Tuning a minibinder against a DUF2493 domain protein

The binder covers a surface made of one exposed helix, the strands beside it and a few nearby loop residues, with aromatic side chains in the middle and charged ones at the edges. This surface belongs to the target, a DUF2493 domain-containing protein from Pseudonocardiaceae. The 68-residue binder meets it with its first and third helices and its C-terminal tail.

Target sequence: MTRSRILVTGSRDWMDQPFIEYILATWRRHYPDAVLVHGDCRGADRMAGEIWSHWGLPVEAHPADWGTHGHAAGPRRNQRMVTLGADICLAFLTPSSRGTRHCAQLAEAAGIPVYRYVPEESP

Starting binder: SLPEVYKTAREIFEKAFELKKKEGKEIARKEFLKVAGEVKEKLKGSKKLSNKARAMMNAEYQVLFLPP

Computed backbone of the complex, before any changes:
Amino acid sequence: MTRSRILVTGSRDWMDQPFIEYILATWRRHYPDAVLVHGDCRGADRMAGEIWSHWGLPVEAHPADWGTHGHAAGPRRNQRMVTLGADICLAFLTPSSRGTRHCAQLAEAAGIPVYRYVPEESP
Amino acid sequence: SLPEVYKTAREIFEKAFELKKKEGKEIARKEFLKVAGEVKEKLKGSKKLSNKARAMMNAEYQVLFLPP
């Protein structure tokens, strides 16, 4: 029996940690024992990891290898996380979120349900 | 206030979660949407609070009523 996996991808300039906590708490009701998987970026990724870890739940971090791959390191890390699989993907997007959008697109193409969240301005 | 919005959204979520268990998905969905609409109406005077509540209640809807 394997744990469910929640893939989180989020913008480095995301500021609203209480909102991330609310979203994670809400999904935790459906996936109470999930592993939270993220790319270990500053911002939303680390916020989510810290929240999940504070709750005593497992976190799987995937930092990019910038030394080896330069600007390609982020995309390579995103593909690795998606290839490992997830039950859902939660994407925390800002207008400048290129890496977050890329990861969400990869997850969607792999058949992983993707749920996108933006800051309080929602047209 | 923002803390009150978080509290209200959580209360709505937990009520709908329990109602889904007791009465089924369709009854819970109708009640959730009714209450969510009332909250959105009460908050229409504040764009910031209204947007935040909408985002939280949309996430609640996804968890409660849409398959992952």

All structures here are computed models, and the binding outcomes are predictions drawn from them, not measurements. Each round makes one change to the parent sequence, meaning the best binder so far, and is judged against it.

1. Does V63M make a better, worse or equivalent binder? Prediction: a worse one. V63, in the binder's third helix, rests against target T26 and W27. Methionine keeps both contacts and reaches target H30, but binder K52 loses target F19 and binder Q62 loses target W27. The longer side chain probably disturbs the surrounding fit, and valine stays.

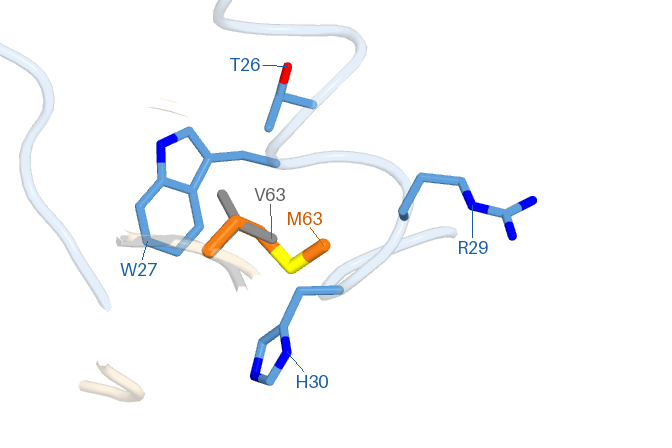
V63M near target T26, W27, R29 and H30, with the old side chain gray, the new one orange and target residues blue. In every panel, a dashed line is a polar contact in that particular model; the discussion ignores those that don't recur across predictions.

2. What does V63I do to the strength of the complex? Prediction: it weakens it greatly. Isoleucine is only one carbon larger than valine, yet the model cannot place this binder reliably, so there are no new contacts to read. Together with methionine, this suggests little spare room against target T26 and W27.

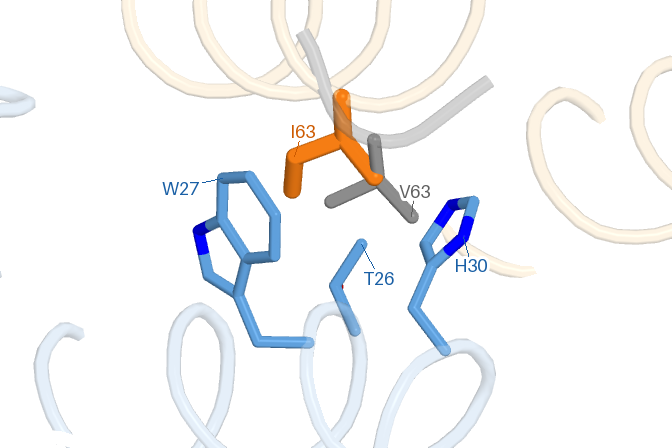
V63I shown with target T26, W27 and H30.

3. Does the binder hold the target better with E14G? Prediction: no, worse. E14, in the binder's first helix, forms a salt bridge with target R29, which glycine hardly reaches. The hydrogen bond from binder R10 to target T26 also goes. The likely costs are the missing charge pair and glycine's tendency to loosen helices.

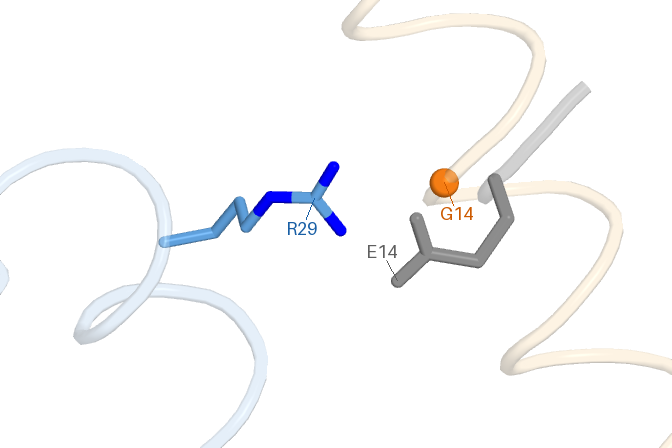
E14G beside target R29.

4. If the budget covers only variants that improve binding, does P67A qualify? Prediction: it qualifies, and binding rises sharply. Proline in the binder's tail only grazes target Y115, whereas alanine settles against target W27 and H30. The backbone of binder P68 also gains hydrogen bonds to target H30 and Y31. Removing the rigid ring plausibly lets the tail lie along the target. P67A joins the parent sequence.

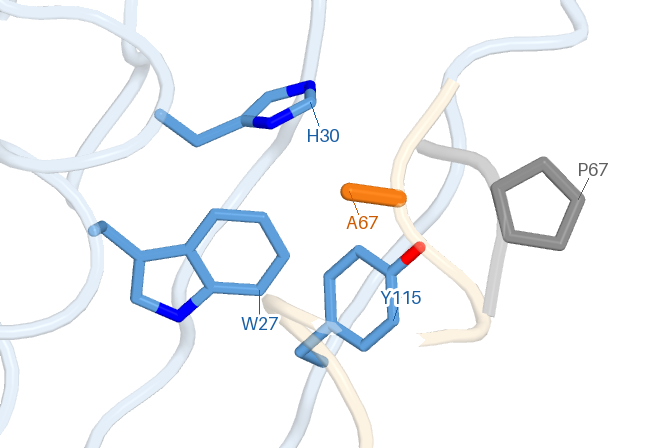
P67A among target W27, H30 and Y115.

5. A67F: keep or toss? Prediction: toss, as binding becomes much worse. Phenylalanine retains alanine's contacts with target W27 and H30 and adds Y31 and I88. Meanwhile binder P68 loses its contact with target I88 and its backbone hydrogen bond to Y31. The ring seems to gain its contacts by displacing its neighbour.

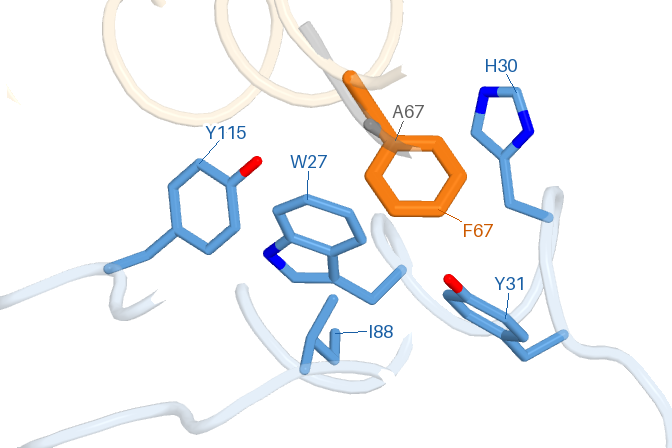
A67F with target W27, H30, Y31, I88 and Y115.

6. Would the A67Y variant bind more tightly or more loosely than the parent sequence? Prediction: far more loosely. Tyrosine still touches target W27 and H30 and now hydrogen-bonds to Y31, while the backbone of binder V63 bonds to H30. However, binder P68 loses its backbone bonds to target H30 and Y31, and binder Q62 leaves target W27. Both aromatic changes appear to crowd the tail, so alanine stays.

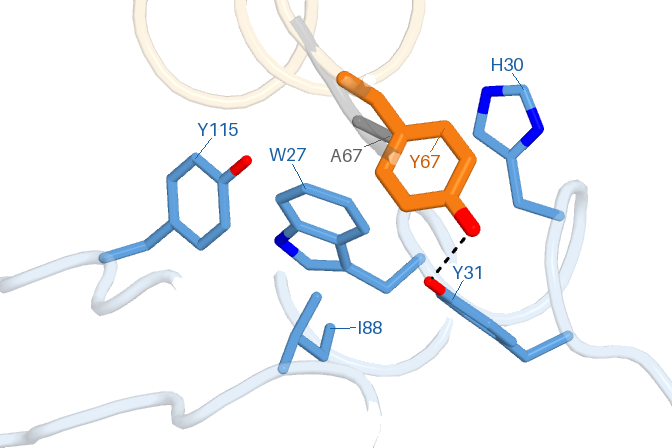
A67Y with target W27, H30, Y31, I88 and Y115.

7. Is the Y6V variant a better, worse or equivalent binder? Prediction: equivalent. In the parent sequence, Y6 of the first helix leans on target Y22, and valine does the same, although the backbone of binder A9 loses its hydrogen bond to that residue. A smaller nonpolar side chain seems sufficient here. With nothing gained, tyrosine remains.

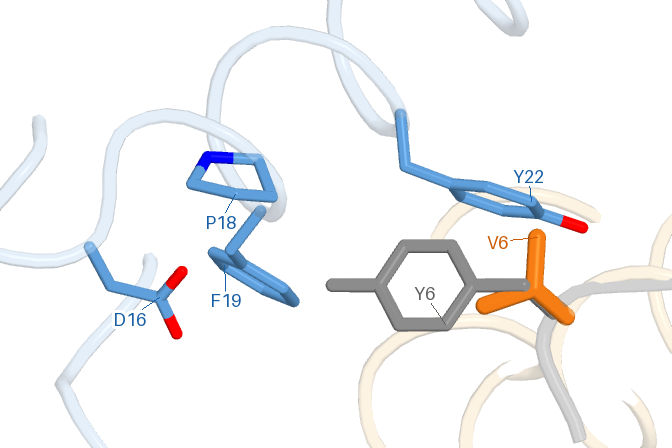
Y6V near target D16, P18, F19 and Y22.

8. What does Q62K do to the strength of the complex? Prediction: it weakens it severely. Q62, in the binder's third helix, lies against target W27, Y115 and Y117 and hydrogen-bonds to Y117. Of these, lysine keeps only Y115, bonding instead to the backbone of target R116. Binder L66 gains a backbone bond to target Y115, and binder P68 loses its bond to Y31. A neutral amide probably suits this aromatic patch better than a positive charge.

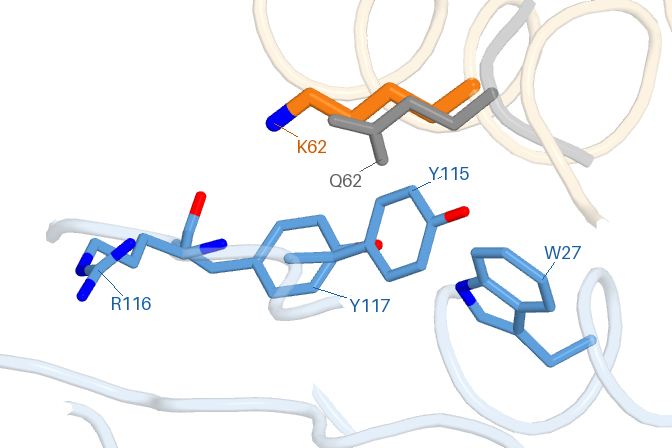
Q62K among target W27, Y115, R116 and Y117.

9. Does the binder bind better with A9L? Prediction: no, worse. This position in the binder's first helix hydrogen-bonds to target Y22 through its backbone, whether it holds alanine or leucine. The contacts do not explain the decline, though the extra bulk may be hard to accommodate.

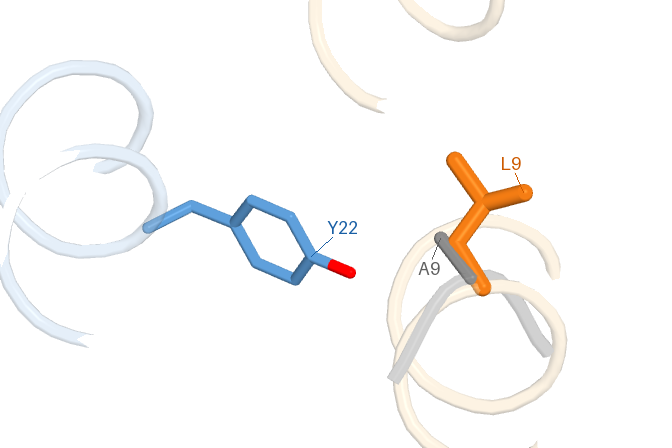
A9L beside target Y22.

10. On a budget reserved for improved binding, does K52R qualify? Prediction: it does not, as binding is flat. K52, in the binder's third helix, forms salt bridges with target D16 and E120 and touches F19. Arginine keeps the D16 bridge and the F19 contact but merely rests against E120. Either positive side chain seems to serve this acidic edge, and lysine stays.

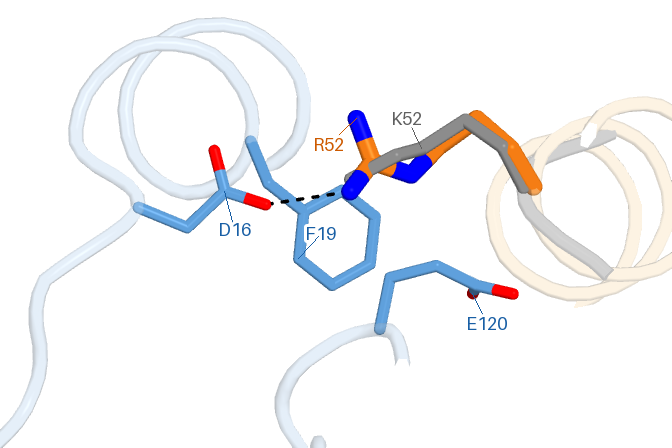
K52R with target D16, F19 and E120.

11. E14G, now on the parent sequence carrying P67A: keep or toss? Prediction: toss, as binding falls steeply. The salt bridge to target R29 disappears, and glycine makes no lasting contact. Binder N51 gains a hydrogen bond to the backbone of target E120, while binder P68 loses its bond to target Y31. A penalty in both backgrounds supports a role for glutamate, through its charge, its helix preference or both.

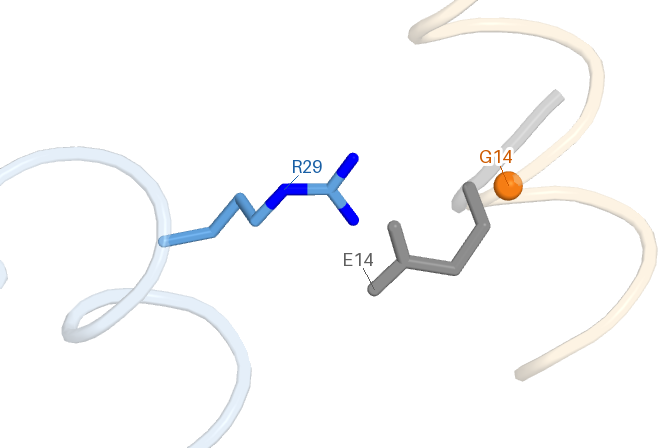
E14G shown against target R29.

12. Would M56L make the binder hold on more tightly or more loosely? Prediction: more tightly. In the parent sequence, M56 of the third helix touches target Y22, whereas leucine touches both F19 and Y22. Binder A55 also meets target E120. The branched, less flexible side chain may fit these rings more snugly. Binder P68 loses its bond to target Y31 here too, so that loss alone is unlikely to explain earlier declines. M56L is carried forward.

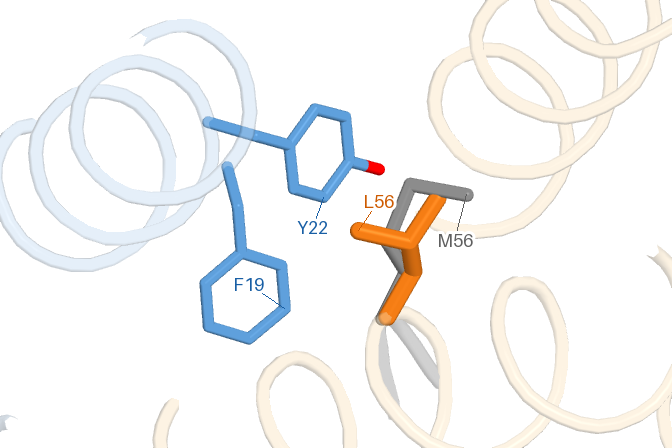
M56L beside target F19 and Y22.

13. Does Q62W give a better, worse or equivalent binder? Prediction: a much worse one. Tryptophan spreads over target Y115, R116 and Y117 but lacks glutamine's contact with W27 and its hydrogen bond to Y117. Binder A55 leaves target E120, and binder P68 regains its bond to target Y31. A broad ring apparently cannot replace a well-placed amide.

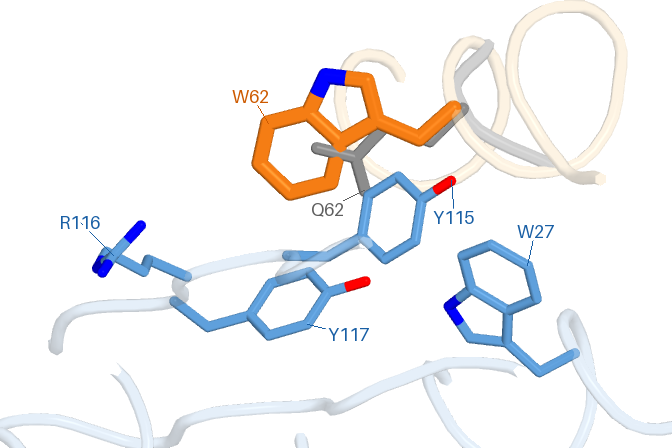
Q62W among target W27, Y115, R116 and Y117.

14. What does P68M do to the strength of the complex? Prediction: it weakens it greatly. The binder's terminal proline sits against target I88, its backbone bonded to target H30. Methionine finds no stable contact, and the binder shifts position. Binder K52 and L56 pick up contacts, but binder Y6 loses target P18, F19 and Y22. Proline may anchor the tail and so help orient the whole binder.

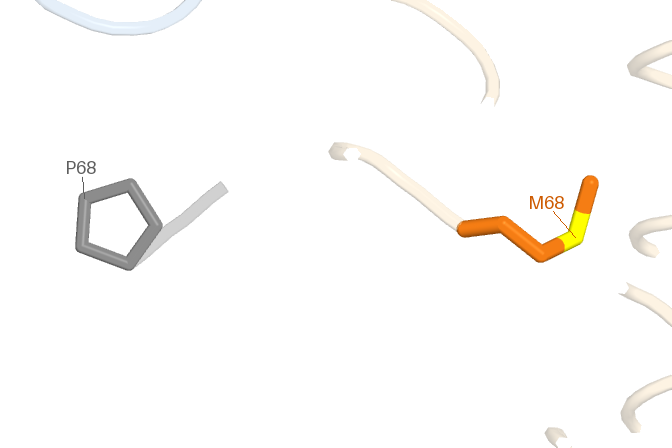
P68M, with the old binder laid onto the new pose and no target residue close enough to draw.

15. Does the binder bind better with Q62L? Prediction: no, far worse. Leucine is close to glutamine in size but touches only target Y115, giving up W27 and Y117. Lysine, tryptophan and leucine all lose the hydrogen bond to target Y117, which makes that bond a likely reason to keep glutamine.

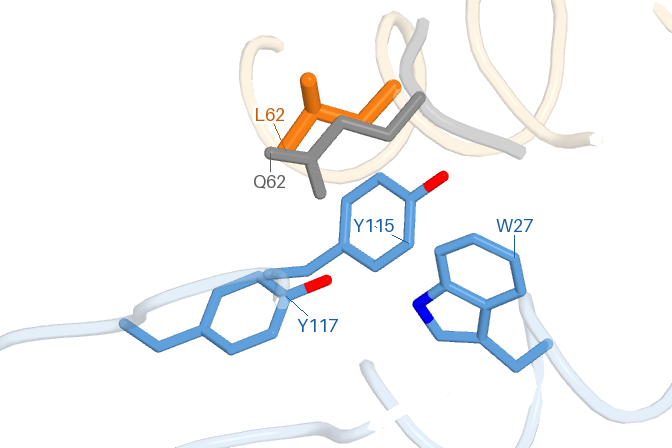
Q62L near target W27, Y115 and Y117.

16. If only stronger binding earns a place in the budget, does E60N qualify? Prediction: it qualifies, and binding goes up. At this position in the binder's third helix, glutamate and asparagine both touch and hydrogen-bond to target Y22. Binder R10 gains a bond to the backbone of that tyrosine, while binder A59 loses target Y117. A shorter, neutral side chain may be easier to bury beside the ring. E60N is kept.

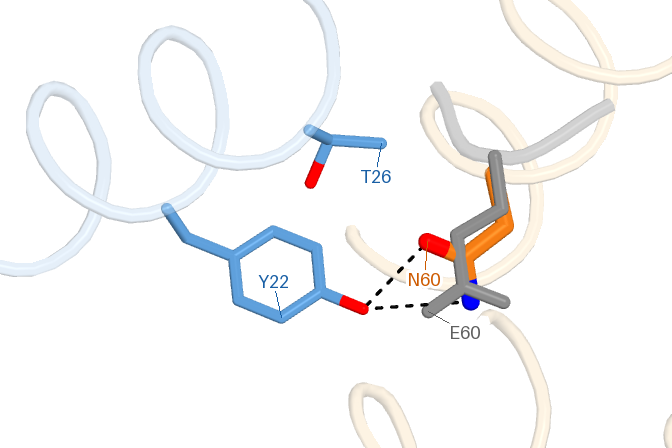
E60N beside target Y22 and T26.

The best design is M56L+E60N+P67A. It is predicted to bind far better than the starting binder, and its interface is modelled with confidence.

Final binder: SLPEVYKTAREIFEKAFELKKKEGKEIARKEFLKVAGEVKEKLKGSKKLSNKARALMNANYQVLFLAP

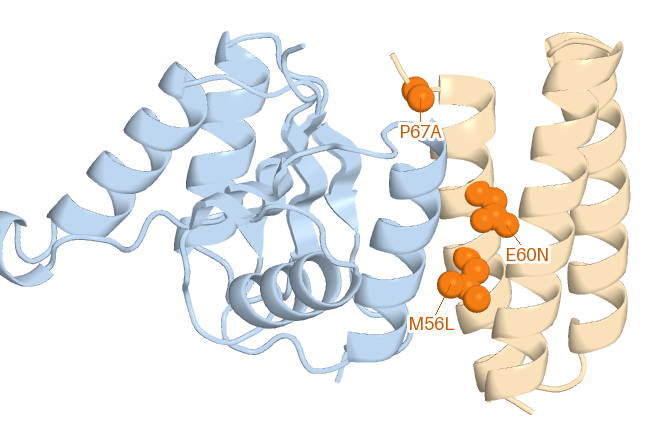
The final complex, with the target pale blue, the binder pale orange and the side chains that differ from the start as orange spheres.

What does this target want from a binder? Along the target helix, the predictions favor compact side chains: binder L56 against target F19 and Y22, binder N60 hydrogen-bonded to Y22, and binder V63 against target T26 and W27. On the neighbouring strand, they favor the amide of binder Q62 bonded to target Y117. In the binder's tail, they favor a small A67 against target W27 and H30, followed by P68 against target I88.

At the edges, the models pair acidic binder E14 with target R29, and lysine or arginine at binder position 52 with target D16. Binder position 6 accepts tyrosine or valine. The predictions argue against glycine at binder position 14, larger side chains at 9 and 63, proline or aromatic rings at 67, and giving up Q62 or P68.